The target is an SRPBCC family protein from Actinomycetes: MPGQPPSVAASDKQVTEPVLEDGIEIDAPIDRVWALVKDVRRMPDWSPQVRSTRLRSGYLEIASGAQFTSLNSEAGLDWTTHGEIVRCTAERELAFRIEENWVIWSFLLERTESGGTRLTQRRETPDGISPLSKKLTETYLGGYEAFTASMRAGMRQTLENIKAEAERGGSI

The starting design is a 79-residue minibinder: MSDYDRLSPSQRARVREVAREAREFARENGRDPDKVVVAAHVEDGEMVVQDFNVDPSEAERFERAGLIAATPEDYQADQ

Predicted complex (target, then binder):
């Protein structure tokens, strides 16, 4: 039985969300995994929430500073988000910041000793969570605990979908 | 007088631009562009906005949550 979200009293808006991360080992070379995760336009293939993603007008390539718009859908609610790639280091890291909630999402890649890839997805809040997103979470998403559980499930699904695609046996 | 009307001219311009892009996305994805509501939070002169593709009557729910809500009636009339 899902628990009631705890009441978030009028707490200090300086409260910082914890870092969330999850990881998966992928039996595919790091350049194959990088090709998949570097392209934010592929997010609809991985993330259960993301319906579509496109680079914003005037951006043609995936690089630091590139901006994109995603259409998101969950529980009958559709909304857009605007991201900016803040770090992009080949075969190491792709990170982007979401304007609406101030979250930085990243994918981190490391080679394994077996010749595969360790892929980590991380959510950081160096600027906190926007006041708008705090109110929406309290009002619409079942509060912080339910939202965090849903987010962890989405992160795991994203990693599993990337793994499945990277390990698909047509790689030539 | 809506909460949208109390925004500054530059804040309203930003809401209109968010709505314009969201309406374009709605059309491209088979959603009703007349059901784009923009929610906003203003604090210390800073504004954060987010669009939703929902019935405009949902604006009252956003307002009860303490957000500013702009419906098509608000942002299209201000063009």
């Amino acid at each position: 039985m899902p628990g009631q979200p705890p009441s978030v009293a009028a707490s200090d808006k300086q409260v910082t969300e914890p870092v969330l991360e999850d990881g998966i080992e992928i039996d595919a070379p790091i350049d194959r995994v990088w090709a998949l995760v570097k392209d934010v336009r592929r997010m609809p293939d991985w993330s259960p929430q993301v319906r579509s993603t496109r680079l914003r007008s005037g951006y043609l390539e995936i690089a630091s500073g590139a901006q994109f718009t995603s259409l998101n859908s969950e529980a009958g609610l559709d909304w857009t988000t605007h991201g900016e790639i803040v770090r992009c280091t080949a075969e190491r890291e792709l990170a982007f910041r979401i304007e609406e909630n101030w979250v930085i999402w990243s994918f981190l890649l490391e080679r394994t000793e077996s010749g595969g890839t360790r892929l980590t997805q991380r959510r950081e809040t160096p600027d906190g969570i926007s006041p708008l997103s705090k109110k929406l979470t309290e009002t619409y998403l079942g509060g912080y605990e339910a939202f965090t559980a849903s987010m962890r499930a989405g992160m795991r699904q994203t990693l599993e979908n990337i793994k499945a695609e990277a390990e698909r046996g047509g790689s030539i | 007088m809506s909460d949208y009307d109390r925004l500054s001219p530059s804040q309203r311009a930003r809401v209109r631009e968010v709505a314009r892009e969201a309406r374009e996305f709605a059309r491209e994805n088979g959603r009703d562009p007349d059901k784009v509501v923009v929610a906003a939070h203003v604090e210390d002169g800073e504004m954060v906005v987010q669009d939703f593709n929902v019935d405009p009557s949902e604006a009252e729910r956003f307002e009860r949550a303490g957000l500013i809500a702009a419906t098509p009636e608000d942002y299209q009339a201000d063009q």

The site spans a sheet and a neighbouring helix of the target. The binder's second strand pairs with the target's backbone at Asp78 and Thr80. On one side, the binder's first helix lies over target Thr69 and Leu71, near the positively charged Arg51, Arg54 and Arg56. On the other, the binder meets the target helix bearing Pro131, Leu132, Lys135 and Leu136. All structures and binding effects described here come from computation rather than measurement.

The first design carries p.Phe25Lys, and in prediction it looks like a step backward. In the binder's first helix, Phe25 rests against target Arg54, Thr69, Leu71 and Thr80, whereas lysine only grazes Thr69. The salt bridge from binder Glu21 to target Arg56 also disappears. A flexible cation probably suits this partly nonpolar, arginine-bordered patch less well than a ring does, and Phe25 stays.

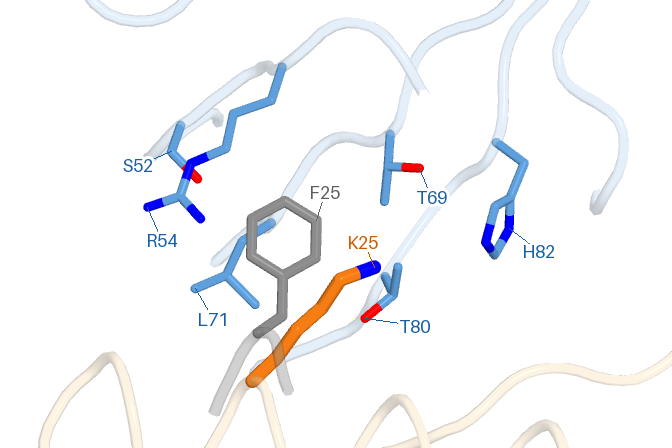
The p.Phe25Lys site with target Arg54, Thr69, Leu71 and Thr80, showing the old side chain in gray, the new one in orange and target residues in blue. Only one of the repeated predictions is pictured each time, with dashes for its possible hydrogen bonds; only those that persist from model to model count as bonds in the text.

With p.Glu60Ala present, the binder's predicted hold on the target stays about the same. Neither side chain makes a lasting target contact from this position in the second helix, which may be why the charge is dispensable. The mutation is not kept.

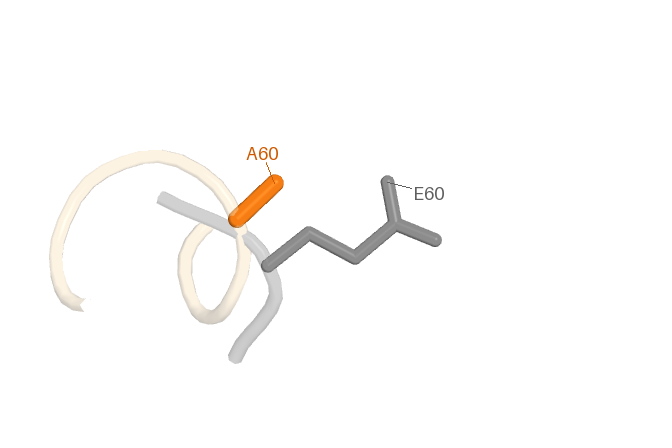
The p.Glu60Ala site, with no target residue near enough to draw.

The p.Arg31Tyr variant is modelled to bind about as strongly as the running best. In a binder loop, Arg31 forms a salt bridge with target Asp78 but sits near the like charge of target Arg51. Tyrosine hydrogen-bonds to Asp78 and lies against it and Leu71. The exchange seems even, and Arg31 remains.

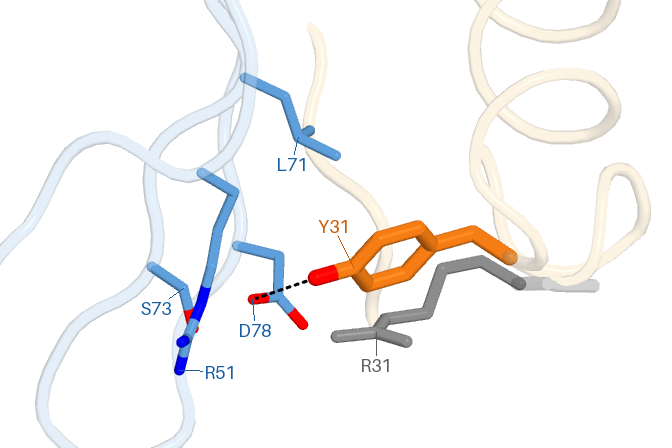
The p.Arg31Tyr site with target Arg51, Leu71 and Asp78.

Introducing p.Phe25His is expected to leave affinity roughly intact. Of the phenylalanine's target partners, histidine keeps only Thr80. Elsewhere, binder Glu21 loses target Arg56 and binder Phe62 loses target Tyr140, while binder Asn53 gains packing against target Asp78. The contacts do not explain why these losses cost so little, though keeping a flat ring may help. Phe25 is retained.

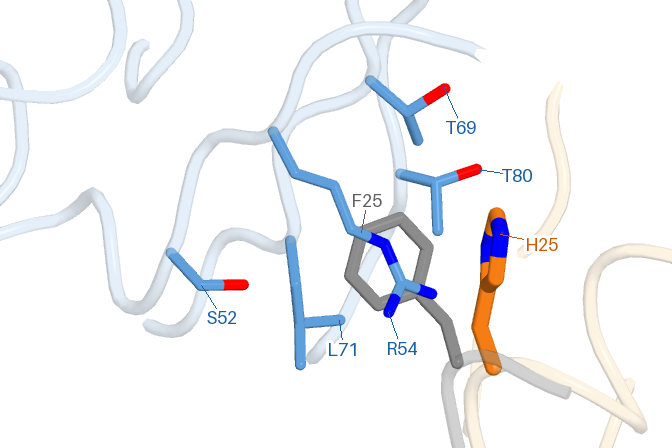
The p.Phe25His site with target Arg54, Thr69, Leu71 and Thr80.

Taken on its own, p.Asp44Asn appears neutral for computed binding. This binder loop residue has no stable contact with the target as either acid or amide, and the starting design is still the running best.

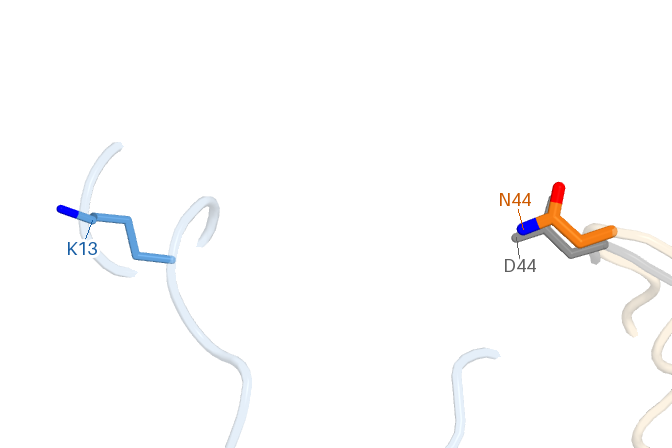
The p.Asp44Asn site with target Lys13.

The p.His41Asp mutant looks like an improvement in predicted binding. In the binder's first strand, His41 touches target Pro131, Leu132 and Lys135 and hydrogen-bonds to the lysine. Aspartate keeps the Leu132 contact and forms a salt bridge with Lys135, while binder Glu43 settles against Pro131. Pairing the lysine with a full negative charge plausibly outweighs the loss of the ring. This design becomes the running best, and Asp41 is carried forward.

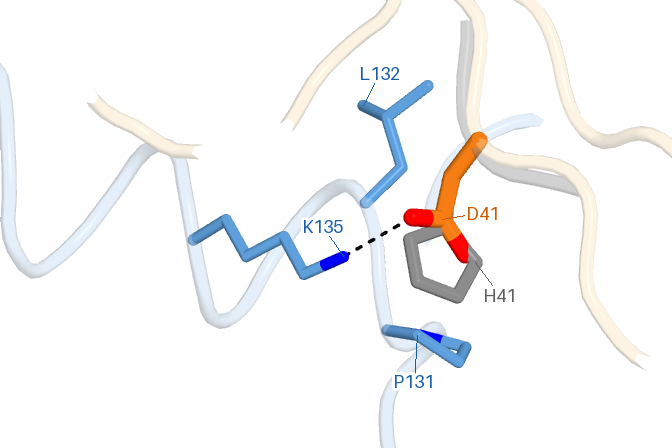
The p.His41Asp site with target Pro131, Leu132 and Lys135.

When p.Glu43Asp is added, the binder's grip is predicted to hold. Glu43, also in the first strand, touches target Pro131 and forms a salt bridge with Lys135, but the shorter aspartate maintains neither contact. Perhaps binder Asp41 already satisfies the lysine well enough. Glu43 stays.

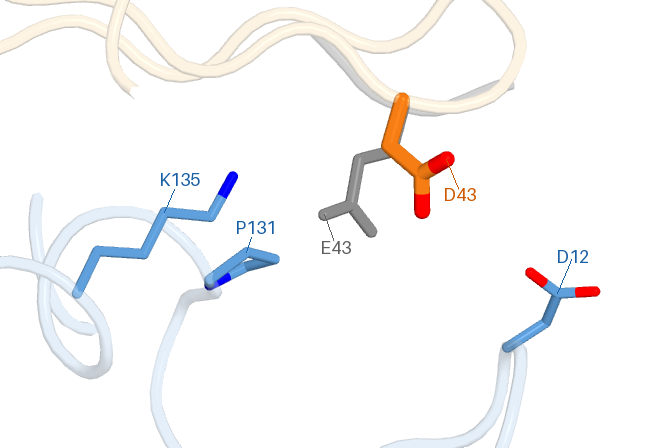
The p.Glu43Asp site with target Asp12, Pro131 and Lys135.

For the p.Arg31Glu variant, computed binding is far weaker than for the running best. Binder Arg31 here touches target Leu71 and pairs with Asp78. Glutamate instead pairs with target Arg51, but brings a negative charge close to Asp78. Since uncharged tyrosine is tolerated, repulsion beside the paired strands is a likelier cause than the lost salt bridge alone. The mutation is dropped.

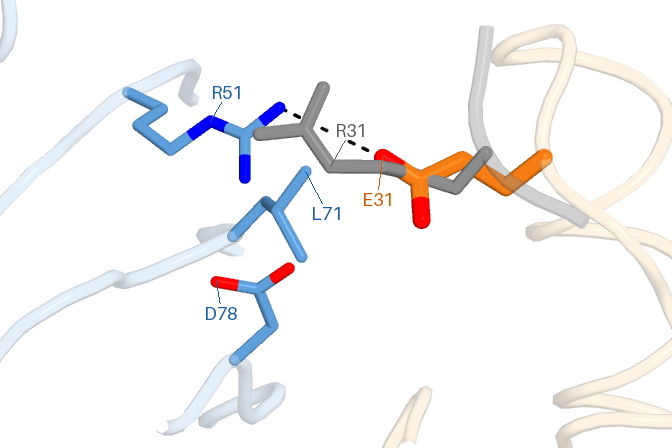
The p.Arg31Glu site with target Arg51, Leu71 and Asp78.

In the binder's second strand, p.Gln50Met is expected to leave affinity much as it is. Glutamine hydrogen-bonds to the backbone of target Thr80 and lies against Glu100 and Leu132. Methionine gives up that bond, keeps the packing and also reaches target Trp79. The added nonpolar contact may offset the loss, and Gln50 remains.

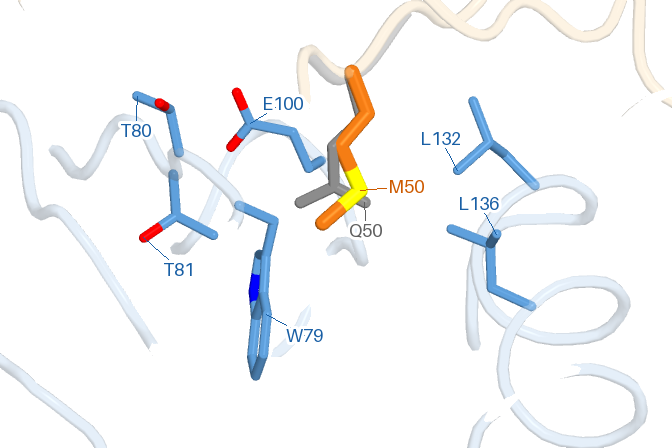
The p.Gln50Met site with target Trp79, Thr80, Glu100 and Leu132.

By itself, p.Phe25Trp appears to make little difference to predicted binding. The larger ring still covers target Arg54, Thr69, Leu71 and Thr80, though not Ser70, which phenylalanine touches in the running best. Other contacts shift both ways: binder Glu21 gains a hydrogen bond to target His82, for example, while binder Asn29 loses one to target Ser52. The patch seems to accept rings of several sizes without rewarding bulk, and Phe25 stays.

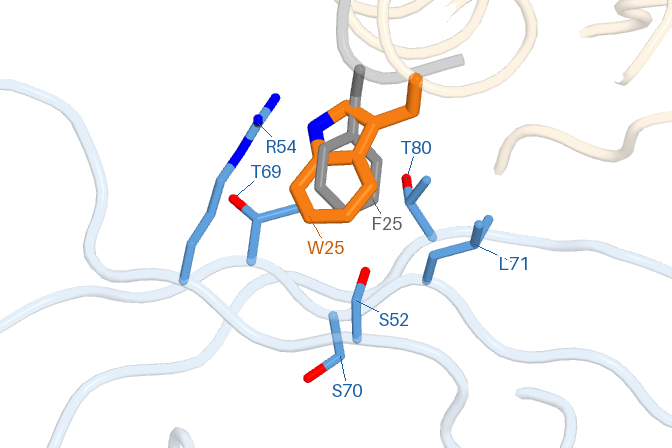
The p.Phe25Trp site with target Arg54, Thr69, Ser70, Leu71 and Thr80.

Frankly, the p.Glu43Arg mutant looks like a large step backward in modelled binding. Arginine still touches target Pro131, but the salt bridge to Lys135 gives way to two neighbouring positive charges. Aspartate loses the same bridge at no evident cost, so repulsion is the probable cause. The running best is unchanged.

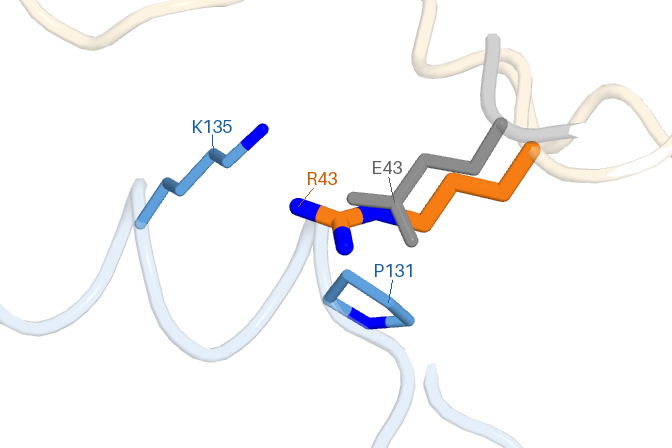
The p.Glu43Arg site with target Pro131 and Lys135.

With p.Phe52His in place, the binder's hold is predicted to loosen greatly. Phe52 projects from the second strand into a hydrophobic cluster of target Leu77, Trp79 and Leu136. Histidine meets the same residues, which suggests that the trouble lies in its chemistry: a smaller, polar ring is costlier to bury among such partners. Phe52 is kept.

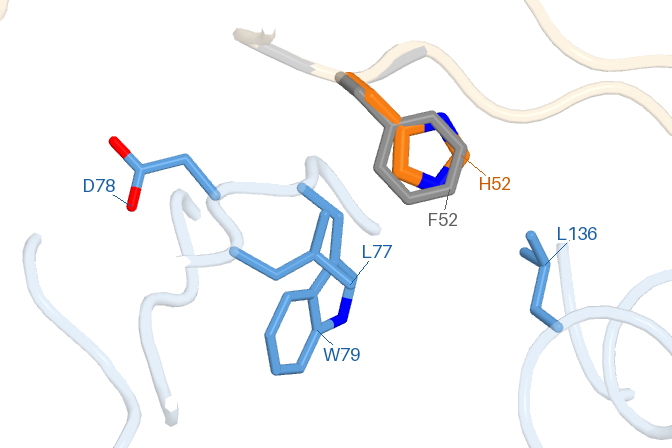
The p.Phe52His site with target Leu77, Trp79 and Leu136.

The p.Leu67Tyr variant is computed to bind much less strongly than the running best. From a binder loop, Leu67 nestles against target Leu132, Lys135 and Leu136. Tyrosine keeps these partners and adds hydrogen bonds to the backbone of both leucines. Contacts around the binder's first helix also rearrange, with gains at Glu21 and Glu24 and losses at Phe25, Asn29 and Arg31. The bulkier ring may disturb how the binder sits, although the contacts give no clear explanation. Leu67 remains.

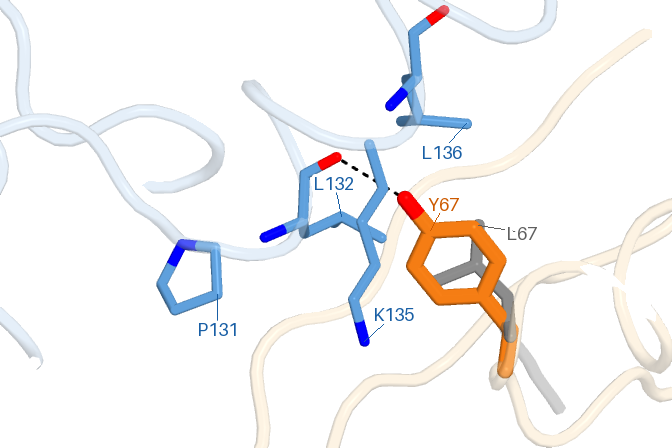
The p.Leu67Tyr site with target Leu132, Lys135 and Leu136.

The mutation p.Val48Ile is expected to raise affinity for the target. In the running best, this second-strand valine touches only target Leu132, while isoleucine, a carbon larger, reaches Trp102 as well. Fuller hydrophobic packing probably outweighs the loss of a hydrogen bond between the backbone of binder Gly66 and target Lys135. Ile48 joins Asp41 in the new running best.

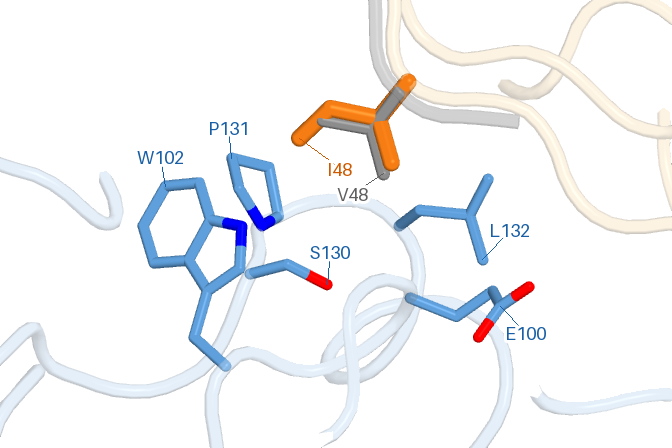
The p.Val48Ile site with target Glu100, Trp102 and Leu132.

Taken alone, p.Val49Ala appears to disfavor predicted binding strongly. Valine and alanine both merely brush target Glu100 and Leu132, so direct contacts do not explain the result. Among several shifts elsewhere, binder Asp51 loses its backbone-to-backbone bond with target Thr80, and binder Glu43 its salt bridge with target Lys135. Valine favors strand structure more than alanine does and may help hold the second strand in shape. Val49 stays.

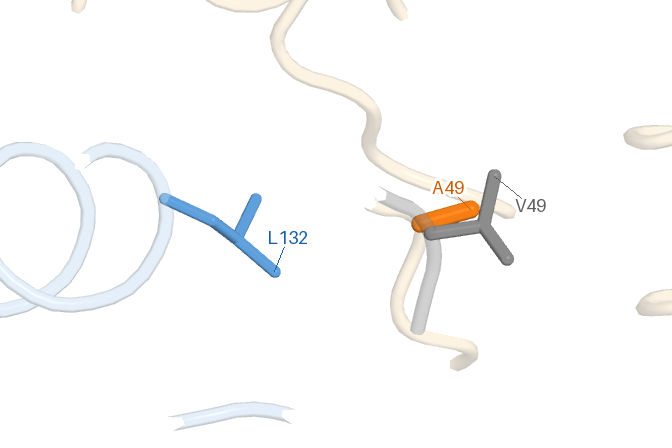
The p.Val49Ala site with target Leu132.

In prediction, the p.Phe52Tyr mutant looks like a major setback. Tyrosine contacts target Leu77, Trp79 and Leu136 just as phenylalanine does, and its hydroxyl gains no hydrogen bond to the target. Together with the histidine result, this suggests that the cluster tolerates polar groups poorly. The mutation is discarded.

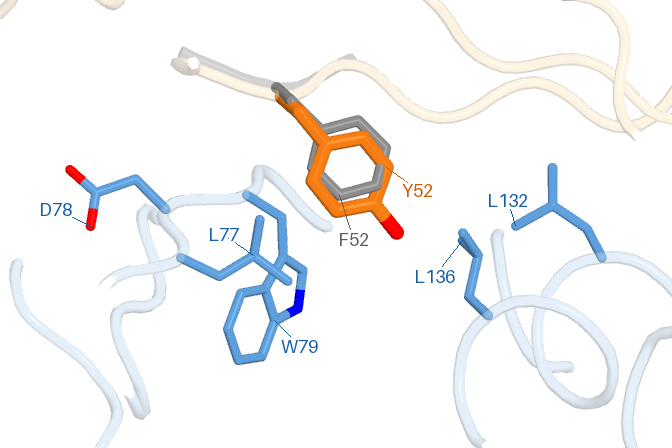
The p.Phe52Tyr site with target Leu77, Trp79, Leu132 and Leu136.

Once p.Gln50Arg is present, the modelled grip on the target loosens sharply. Arginine loses the hydrogen bond to the backbone of target Thr80 and lies against Trp79, Glu100, Leu132 and Leu136. Methionine loses that bond harmlessly, so the likely cost is a charge placed among mostly nonpolar residues, with no salt bridge to Glu100. A bridge gained between binder Arg14 and target Glu99 does not rescue the design, and Gln50 is retained.

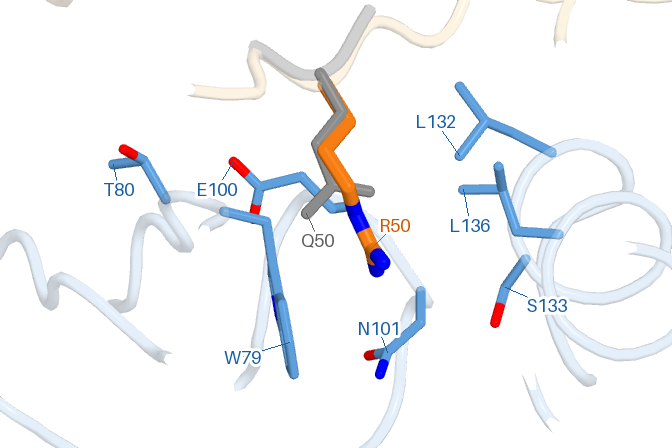
The p.Gln50Arg site with target Trp79, Thr80, Glu100, Leu132 and Leu136.

The p.Glu21Met variant is predicted to bind far less strongly than the running best. In the binder's first helix, Glu21 forms a salt bridge with target Arg56, whereas methionine finds no lasting partner. Binder Gly66 does regain its bond to target Lys135. The lost charge pair may contribute, but it cannot be the whole explanation, because the p.Phe25His design loses it without evident penalty. Glu21 stays.

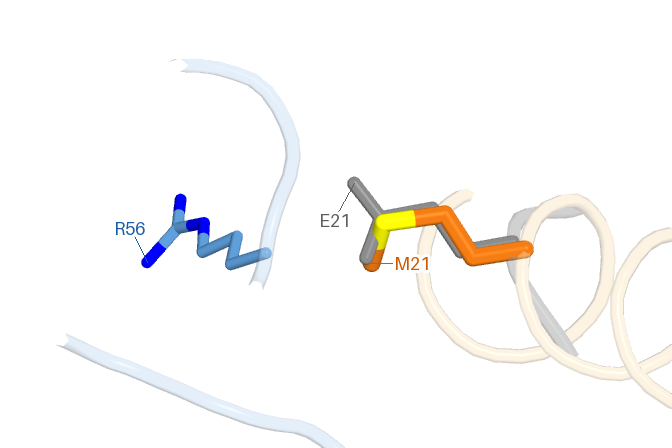
The p.Glu21Met site with target Arg56.

The best design overall combines p.His41Asp and p.Val48Ile, has a confidently modelled interface and is predicted to bind far better than the start: MSDYDRLSPSQRARVREVAREAREFARENGRDPDKVVVAADVEDGEMIVQDFNVDPSEAERFERAGLIAATPEDYQADQ

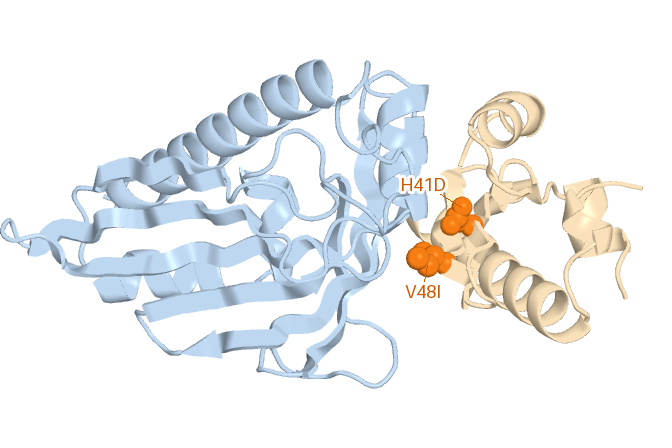
The final complex, with the target in pale blue, the binder in pale orange and the side chains from p.His41Asp and p.Val48Ile as orange spheres.

For this target, the predictions favor a binder strand that pairs through Asp51 and Asn53 with the backbone of target Thr80 and Asp78, with nonpolar side chains close by. These are phenylalanine at binder position 52 for target Leu77, Trp79 and Leu136, isoleucine at 48 for Trp102 and Leu132, and leucine at 67 against the target helix. Valine is preferred to alanine at 49, perhaps as structural support. Binder position 25 accepts a range of aromatic rings, 50 takes glutamine or methionine, and 31 takes arginine or tyrosine.

Around this core, the predictions favor acids facing the target's basic residues, with binder Asp41 and Glu43 near Lys135 and binder Glu21 opposite Arg56. They disfavor an acid at binder position 31, a positive charge at 25, 43 or 50, methionine at 21, a polar ring at 52 and tyrosine at 67, even where the new side chain keeps or adds contacts.